# Antibody Fv variants against the methyltransferase RlmI

The target is the bacterial 23S rRNA (cytosine(1962)-C(5))-methyltransferase RlmI, possibly a single domain of it.

Target sequence: MQVTLARTIEVKQAWMAKDEAVIYFGYQNHKSLFQKLLREFKEHKDFKDGYRLVTSNLPIINIKLFDEFLVWRTSNKYKR

Starting design, numbered sequentially along each chain: VH: QVQLVQSGAEVKKPGASVKVSCKASGYTFTHYFMHWVRQAPGQGLEYMGWIFFDSGSTNYAQKFQGRVTMTRDTSISTVYMEVRRLRSDDTAVYYCATFLVGGHVWGQGTLVTVSS VL: DIVMTQSPSSLSASVGDRVTITCRASQNINIYLHWYQHEPGKAPKLLIYAASSLGGGVTSRFSGSGSGTDFTLTISTLQPEDFATYYCLQIKSSTSTFGGGTKVDIK

Predicted complex (target, then binder):
């Protein structure tokens, strides 16, 4: 059985520049909200390793961890 | 796994309204912009607008201003899209979609047929 | 609204062909453009986001290029599953718009 190309590509793009990530996650018209979520992400004890600075001006984000953070945040905000 | 499940097909008369639901399962809506897109028979994809689940903020394409209302119910992870004063050229498949998680989750589509 | 002019509106091609589809925006949209594949009876599928980035689960036969006003989707080696209609979508403005679509048919 072949591993799907999608999962291989997702692993290859494990880290994404912040400016790309805002488009990837669909916040290009709501950047201040994205910044709020990103601040919570990088300050979160379980997810903070998903945020790094390559230089002082180039933050990169672990796409999988940020996605998991969004799922976690919702589970704690809207209980069902 | 994230799924968007839409309400079933509807047949309406001109002048009526239709309300299509889109329920997310597996994930939360709080960080999603839910987009609505339709396709009339033999036509291309037509963008209708979006709703942000958390705030309930909406934005509608100019063609639909005044006829479309999008709402959400946070308790059941559902968004609704209503088209009023239906005309025969509103016959289409209506899709909800989110471009957030994975960038490619779409509902299965809801056929709305408007005929006398 | 930002008008997206997509060309050609249709084309015929054989398996193995290289296919090129273009979109032109009525104003500068930077890289704020997605490409979608749509088969009748199915939901649209994201191929390319942000002009050139490959969508999750999408084969590398698809590629996107361009910025500003002129954008290209390329299928390097057409396969049987690629016969579909392709759309560009501008996401620069809060009111997005699709191009008119390009139907790719079997020659």
């Amino acid at each position: 059985m072949q591993v799907t190309l999608a999962r291989t590509i997702e692993v290859k793009q494990a880290w994404m520049a912040k400016d790309e990530a805002v488009i990837y996650f669909g916040y290009q018209n709501h950047k201040s909200l994205f910044q709020k979520l990103l601040r919570e992400f990088k300050e979160h004890k379980d997810f903070k390793d998903g945020y790094r600075l390559v230089t002082s001006n180039l933050p990169i984000i672990n796409i999988k961890l940020f996605d998991e953070f969004l799922v976690w945040r919702t589970s704690n905000k809207y209980k069902r | 796994q994230v799924q968007l499940v839409q309400s079933g097909a509807e047949v309406k008369k001109p002048g009526a309204s239709v309300k299509v639901s889109c329920k997310a399962s597996g994930y939360t809506f709080t960080h999603y912009f839910m987009h609505w897109v339709r396709q009339a028979p033999g036509q291309g994809l037509e963008y209708m607008g979006w709703i942000f689940f958390d705030s309930g903020s909406t934005n509608y394409a100019q063609k639909f201003q005044g006829r479309v209302t999008m709402t959400r119910d946070t308790s059941i992870s559902t968004v609704y899209m209503e088209v009023r004063r239906l005309r025969s050229d509103d016959t289409a498949v209506y899709y909800c979609a989110t471009f957030l998680v994975g960038g490619h989750v779409w509902g299965q589509g809801t056929l709305v047929t408007v005929s006398s | 609204d930002i008008v997206m002019t997509q060309s050609p509106s249709s084309l015929s091609a054989s398996v193995g062909d290289r296919v090129t589809i273009t979109c032109r925006a009525s104003q500068n949209i930077n890289i704020y453009l997605h490409w979608y594949q749509h088969e009748p009876g199915k939901a649209p599928k994201l191929l390319i986001y942000a002009a050139s980035s490959l969508g999750g689960g999408v084969t590398s036969r698809f590629s996107g290029s361009g910025s500003g006003t002129d954008f290209t989707l390329t299928i390097s080696t057409l396969q049987p599953e690629d016969f579909a209609t392709y759309y560009c979508l501008q996401i620069k403005s809060s009111t997005s718009t699709f191009g008119g679509g390009t139907k790719v048919d079997i020659k």

All structures and binding changes described here are computational predictions, not experimental observations.

## 1. VH Tyr32 and VL Lys92

What happens on changing VH tyrosine 32 to lysine and VL lysine 92 to histidine?

Result: The pair is predicted to weaken binding. In the starting design, VH Tyr32 in CDR-H1 only grazes target Tyr27, and VL Lys92 in CDR-L3 only grazes target Asn29. The variant cannot be placed reliably on the target. Such faint original contacts do not explain the loss, and neither replacement can be singled out. The starting design remains the current lead.

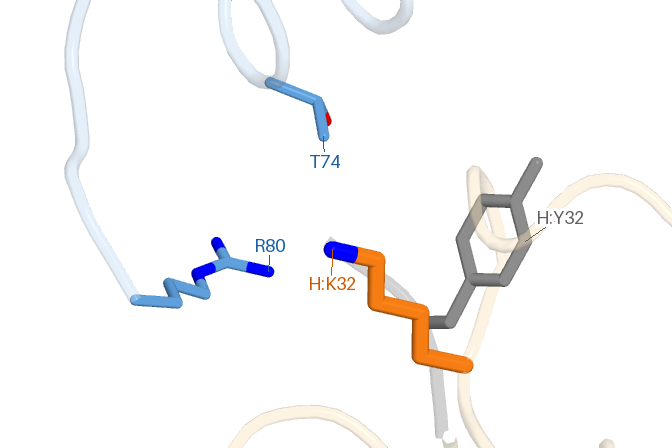
VH tyrosine 32 to lysine is shown with target Thr74 and Arg80, with the old side chain gray, the new one orange and target residues blue. These views use one predicted model apiece and draw its polar contacts as dashes; the discussion ignores those that don't recur across predictions.

## 2. VH Thr30 and VH Leu100

How does the design fare with VH threonine 30 to phenylalanine and VH leucine 100 to valine?

Result: This variant is a better predicted binder. VH Thr30 in CDR-H1 rests against target Thr74 and hydrogen bonds to it. Phenylalanine gives up that bond but lies against both Thr74 and Tyr78 on the target helix. In CDR-H3, VH Leu100 contacts target Phe25, whereas the shorter valine just brushes target Tyr24.

An aromatic ring may suit the helix surface, and a smaller residue may ease the fit of CDR-H3, but their effects cannot be separated here. Both replacements enter the current lead.

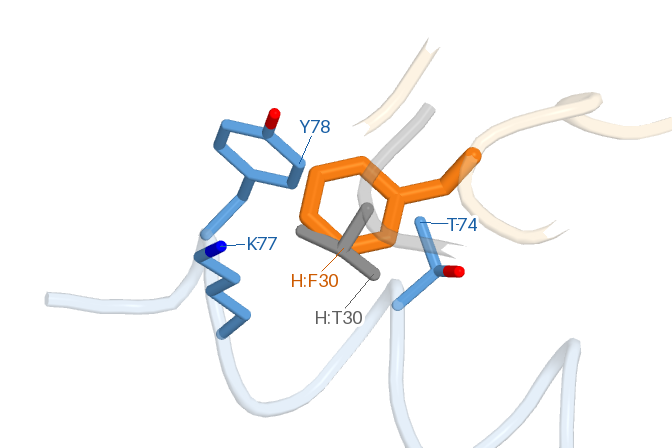
VH threonine 30 to phenylalanine is shown with target Thr74, Lys77 and Tyr78.

## 3. VH Val101 and VL Ile91

What is the effect of VH valine 101 to tyrosine together with VL isoleucine 91 to glycine?

Result: Predicted binding is reduced. VH Val101 in CDR-H3 touches target Asp67. Tyrosine reaches target Tyr24, Phe25 and Asp67, hydrogen bonds to Asp67 and forms a backbone-to-backbone bond with Tyr24. In CDR-L3, VL Ile91 has side-chain contact and a backbone hydrogen bond with target Gln28. Glycine bonds through its backbone to target Asn29 instead, as does VL Ser93.

The added contacts do not account for the decline, which could come from either replacement or their combination. Neither is kept.

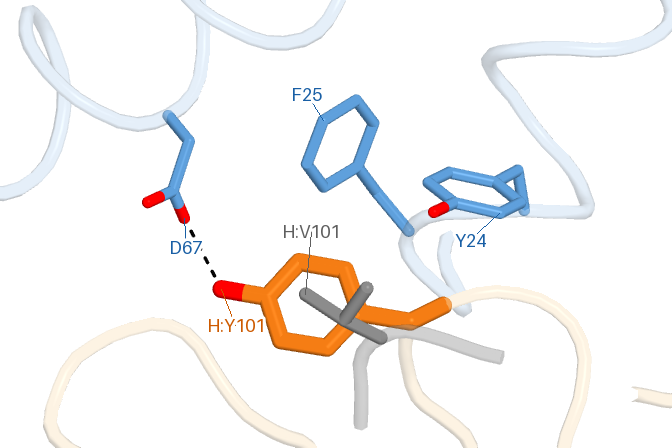
VH valine 101 to tyrosine is shown with target Tyr24, Phe25 and Asp67, with the old binder laid onto the new pose.

## 4. VL Tyr32

What does changing VL tyrosine 32 to tryptophan do?

Result: The variant is far less likely to bind, by the model. VL Tyr32 in CDR-L1 sits against target Ile23 and Gln28 and hydrogen bonds to target Lys31. With tryptophan, no dependable pose emerges. Its double ring is bulkier and lacks the hydroxyl, so it probably fits this spot poorly. The current lead keeps tyrosine.

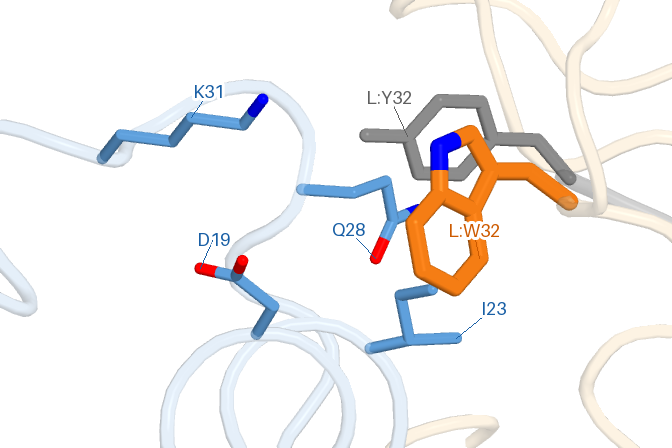
VL tyrosine 32 to tryptophan is shown with target Asp19, Ile23, Gln28 and Lys31, with the variant laid onto the earlier design's pose.

## 5. VL Ser94

How does predicted binding respond to VL serine 94 to glutamine?

Result: Predicted binding is essentially unchanged. VL Ser94 in CDR-L3 hardly reaches Asn29 in the target loop. The longer glutamine settles against it, and VL Ser93 gains a backbone hydrogen bond to the same residue. These polar contacts may do little more than replace interactions with water. The replacement is not carried forward.

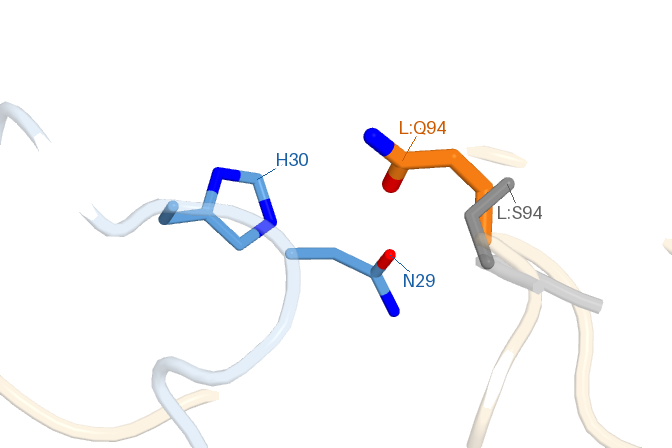
VL serine 94 to glutamine is shown with target Asn29 and His30.

## 6. VL Tyr32

What follows from changing VL tyrosine 32 to serine?

Result: This replacement is predicted to bind worse. Tyrosine's contacts with target Ile23, Gln28 and Lys31 disappear, and serine makes no lasting contact of its own. VL Ile91 also loses its backbone hydrogen bond to target Gln28, although VL Ser93 gains one to target Asn29.

Serine keeps a hydroxyl but seems too short to use it here. With both a larger and a smaller residue faring worse, tyrosine's particular dimensions appear to matter. The current lead stands.

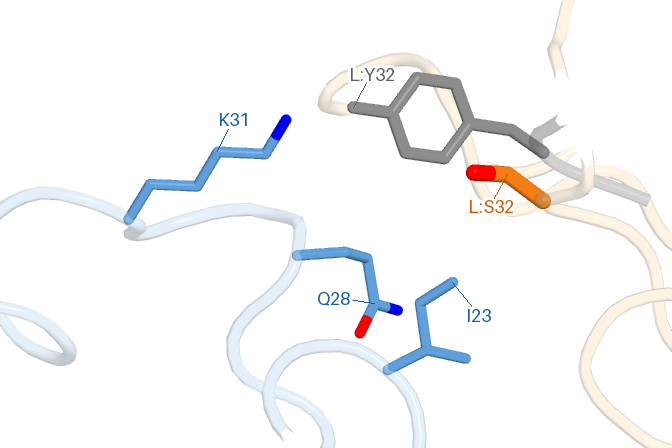
VL tyrosine 32 to serine is shown with target Ile23, Gln28 and Lys31.

## 7. VL Ala50

What happens with VL alanine 50 to valine?

Result: Valine makes a much poorer predicted binder. VL Ala50 in CDR-L2 rests its methyl group on Ile23 in a target helix, and the variant has no trustworthy placement. Valine is also nonpolar, but it branches close to the backbone and may crowd an already close fit. Alanine stays.

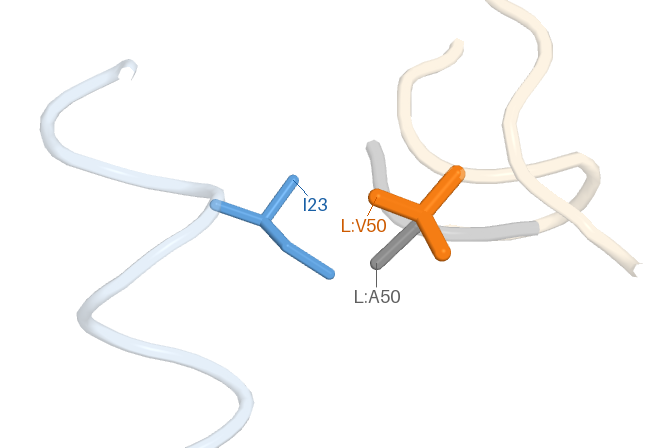
VL alanine 50 to valine is shown with target Ile23.

## 8. VL Ile91

How does VL isoleucine 91 to methionine compare with the current lead?

Result: The replacement is predicted to weaken binding. Methionine still lies against target Gln28 but lacks isoleucine's backbone hydrogen bond to it. VL Lys92 loses its backbone bond to target Asn29, while VL Ser93 gains one. The longer side chain may disturb how the CDR-L3 backbone meets the target loop. It is not adopted.

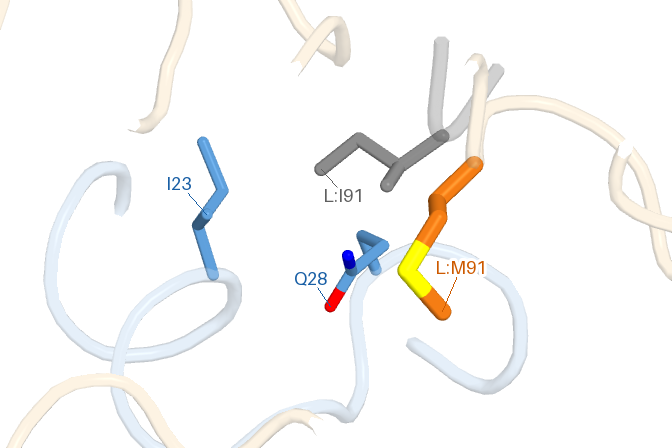
VL isoleucine 91 to methionine is shown with target Ile23 and Gln28.

## 9. VL Tyr49 and VL Ser93

What comes of combining VL tyrosine 49 to tryptophan with VL serine 93 to glycine?

Result: Predicted binding is improved. VL Tyr49, a framework residue, hydrogen bonds to target Glu20 and leans on target Tyr24. Tryptophan drops the bond and spreads across target Met16, Ile23 and Tyr24, a largely nonpolar patch that plausibly suits a broad ring. In CDR-L3, VL Ser93 only skims target Asn29, whereas glycine makes a backbone hydrogen bond to it.

That bond also appears in variants that bring no improvement, so it is no guarantee of a gain. This comparison cannot divide the credit, and both replacements join the current lead.

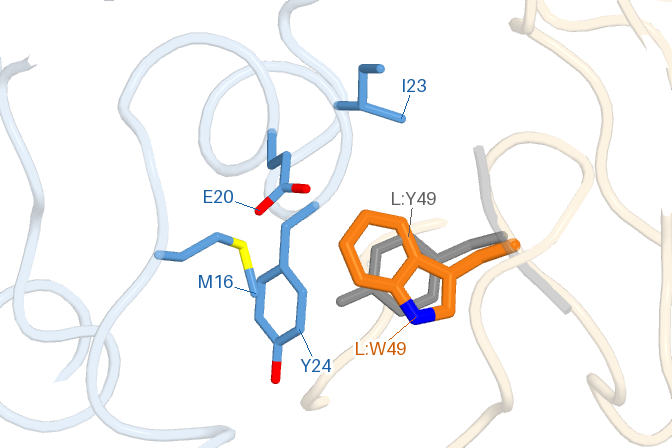
VL tyrosine 49 to tryptophan is shown with target Met16, Glu20, Ile23 and Tyr24.

## 10. VL Ile91

What does VL isoleucine 91 to glycine do on its own?

Result: Glycine is predicted to strengthen binding. Isoleucine's side-chain contact and backbone bond with target Gln28 give way to faint contacts with target Gln28, Asn29 and Lys31, and the pose shifts. VH Trp50 now meets target Asn29, VH Phe52 meets target Tyr27, and VH Asp54 meets target Tyr78. In exchange, VH Thr28 leaves target Thr74, VH His31 leaves target Arg73, and VH Tyr32 loses a hydrogen bond to target Asp67.

Removing the side chain seems to let the Fv settle with CDR-H2 more fully engaged. The same replacement is part of the poorer variant 3, but with a partner replacement and in a different background. This time it enters the current lead.

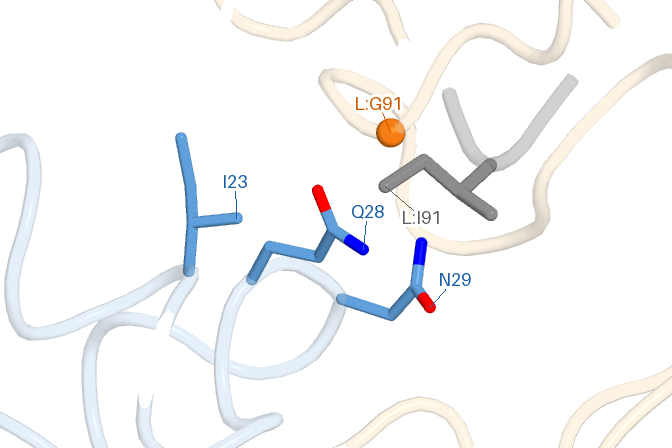
VL isoleucine 91 to glycine is shown with target Ile23, Gln28 and Asn29.

## 11. VL Tyr32

What is the effect of VL tyrosine 32 to methionine?

Result: Predicted binding is sharply reduced. In the current lead, VL Tyr32 nestles against target Ile23, Gln28 and Lys31. With methionine, the model finds no convincing arrangement of the complex. A flexible chain probably cannot reproduce the flat surface of the ring. Taken with tryptophan and serine, this suggests that neither aromaticity, a hydroxyl nor nonpolar bulk is enough alone. Tyrosine is retained.

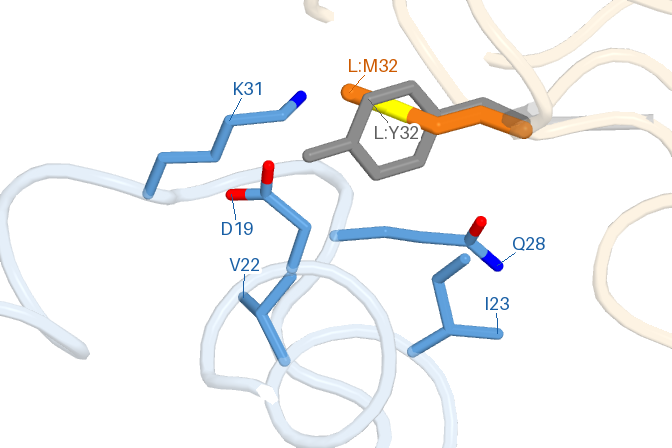
VL tyrosine 32 to methionine is shown with target Asp19, Val22, Ile23, Gln28 and Lys31, with the variant laid onto the earlier design's pose.

## 12. VL Gly91

How does the design respond to VL glycine 91 to tyrosine?

Result: The variant is predicted to bind far worse. Where glycine scarcely meets the target loop, tyrosine presses against target Ile23 and Gln28, and the pose moves. VH His31 regains target Arg73, and VH Tyr32 regains its bond to target Asp67. However, the CDR-H2 contacts gained in variant 10, with target Asn29, Tyr27 and Tyr78, are lost.

Bulk here appears to push the Fv out of its favored position, in keeping with isoleucine ranking below glycine and methionine below isoleucine. Glycine stays.

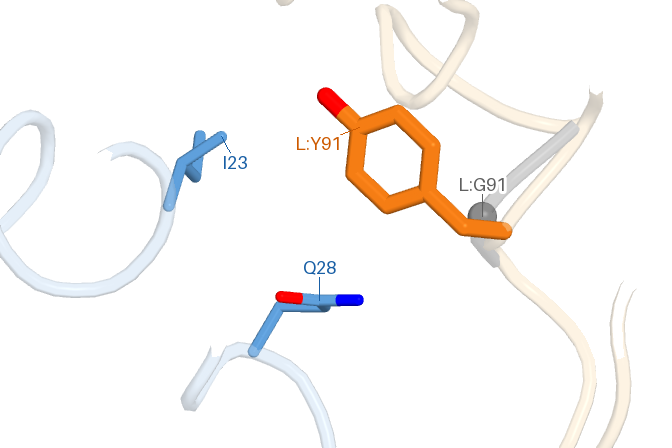
VL glycine 91 to tyrosine is shown with target Ile23 and Gln28, with the old binder laid onto the new pose.

## 13. VH Phe99

What happens on changing VH phenylalanine 99 to arginine?

Result: By the model, this variant is much less likely to bind. VH Phe99 in CDR-H3 only lightly touches target Ile23 and Gly26. Arginine lies against target Tyr24 and hydrogen bonds to its backbone, while the pose shifts. VH His31, Tyr32 and Phe33 gain contacts with target Arg73, Asp67 and Gly26, respectively. VH Trp50 loses target Asn29, VH Asp54 loses target Tyr78, and VH Val101 loses its backbone bond with target Tyr24.

A charge may be costly in these mostly nonpolar surroundings, and phenylalanine may support the loop's shape despite its slight contact. The current lead is unchanged.

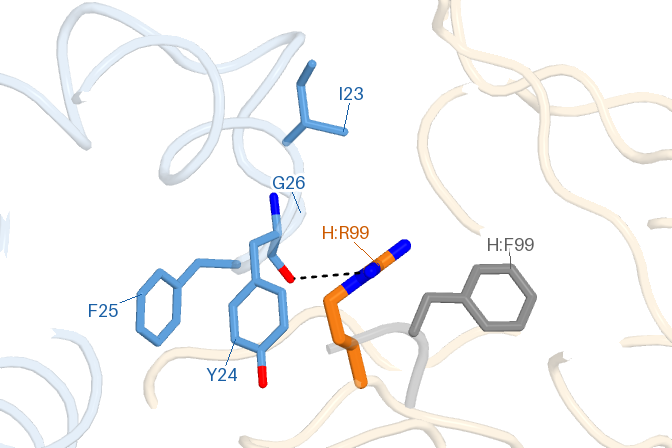
VH phenylalanine 99 to arginine is shown with target Ile23, Tyr24, Phe25 and Gly26, with the old binder laid onto the new pose.

## 14. VL Trp49

What follows from changing VL tryptophan 49 to tyrosine, the starting residue?

Result: The reversion is predicted to weaken binding greatly. Tryptophan covers target Met16, Glu20, Ile23 and Tyr24, while tyrosine offers only a hydrogen bond to Glu20. VH His31 gains contact with target Arg73 and Thr74, but VH Asp54 loses contact with target Tyr78.

This isolates one replacement from variant 9 and shows that tryptophan matters in the current lead. Covering the patch seems to be worth more than the polar bond. Tryptophan is kept.

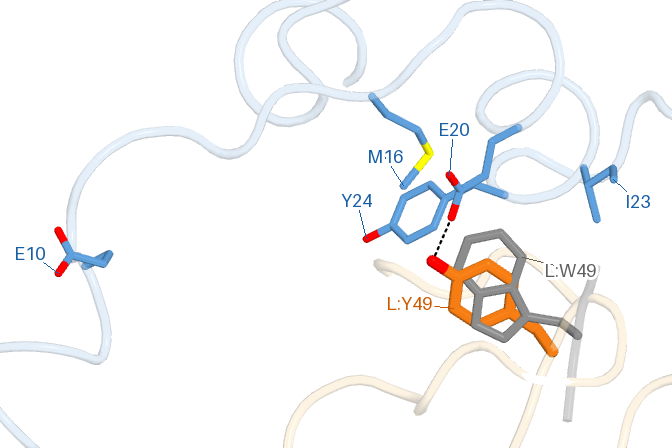
VL tryptophan 49 to tyrosine is shown with target Glu10, Met16, Glu20, Ile23 and Tyr24.

## 15. VH Val100

What does changing VH valine 100 to alanine do?

Result: Alanine gives a better predicted binder. In the current lead, VH Val100 rests on target Phe25. Alanine preserves that contact, and VH Gly102 gains a backbone-to-backbone hydrogen bond with target Tyr24. The smaller side chain probably lets CDR-H3 draw closer to the helix, consistent with the shortening of leucine in variant 2. The replacement is carried forward.

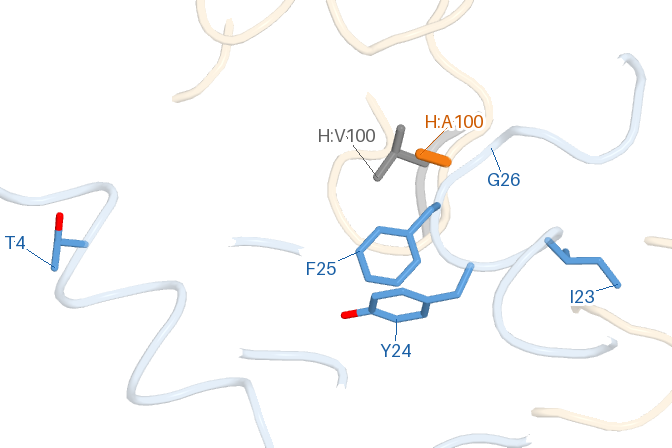
VH valine 100 to alanine is shown with target Thr4, Ile23, Tyr24, Phe25 and Gly26.

## What the predictions favor

Variant 15 is the best design overall, with this sequence: VH: QVQLVQSGAEVKKPGASVKVSCKASGYTFFHYFMHWVRQAPGQGLEYMGWIFFDSGSTNYAQKFQGRVTMTRDTSISTVYMEVRRLRSDDTAVYYCATFAVGGHVWGQGTLVTVSS VL: DIVMTQSPSSLSASVGDRVTITCRASQNINIYLHWYQHEPGKAPKLLIWAASSLGGGVTSRFSGSGSGTDFTLTISTLQPEDFATYYCLQGKGSTSTFGGGTKVDIK

It differs from the start by VH Phe30 and Ala100 and by VL Trp49, Gly91 and Gly93. It is predicted to bind far better than the starting design, and its interface is modelled with confidence.

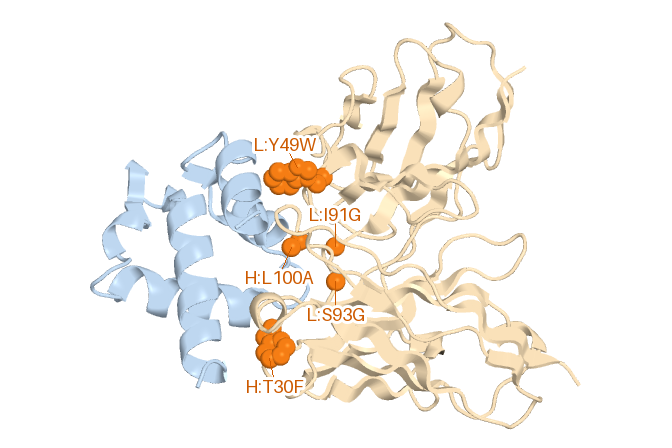
The whole final complex is shown with the target pale blue, the binder pale orange and the side chains that differ from the start as orange spheres.

Around the target helix bearing Ile23 and Tyr24, the predictions favor well-fitted aromatic residues. VL 49 does best with tryptophan, covering target Met16, Ile23 and Tyr24. VL 32 prefers tyrosine to every alternative tried, lying against target Val22, Ile23, Gln28 and Lys31.

Small residues are favored where the backbones approach. Alanine at VH 100 contacts target Phe25, while VH Val101 and Gly102 bond to the backbone of target Tyr24. Glycine at VL 91 appears to leave room for the target loop, where VL His34 hydrogen bonds to Gln28, and VL Gly93 and Ser96 to Asn29. The backbone of VL Lys92 bonds to target Lys31.

On the VH side, the aromatic Phe33, Trp50 and Phe52 together cover target Tyr27, Asn29, His30 and Leu33, and VH His31 contacts target Tyr27 and Leu70. VH Phe30 lies on target Thr74 and Tyr78, and the acidic VH Asp54 forms salt bridges with target Arg73 and Lys77. These positions carry much of the modelled interface, though none is varied alone.

The predictions argue against bulk at VL 91, valine in place of VL Ala50, arginine at VH 99 and giving up VL Tyr32 or Trp49. They favor a close overall fit over extra local contacts that displace the rest of the Fv.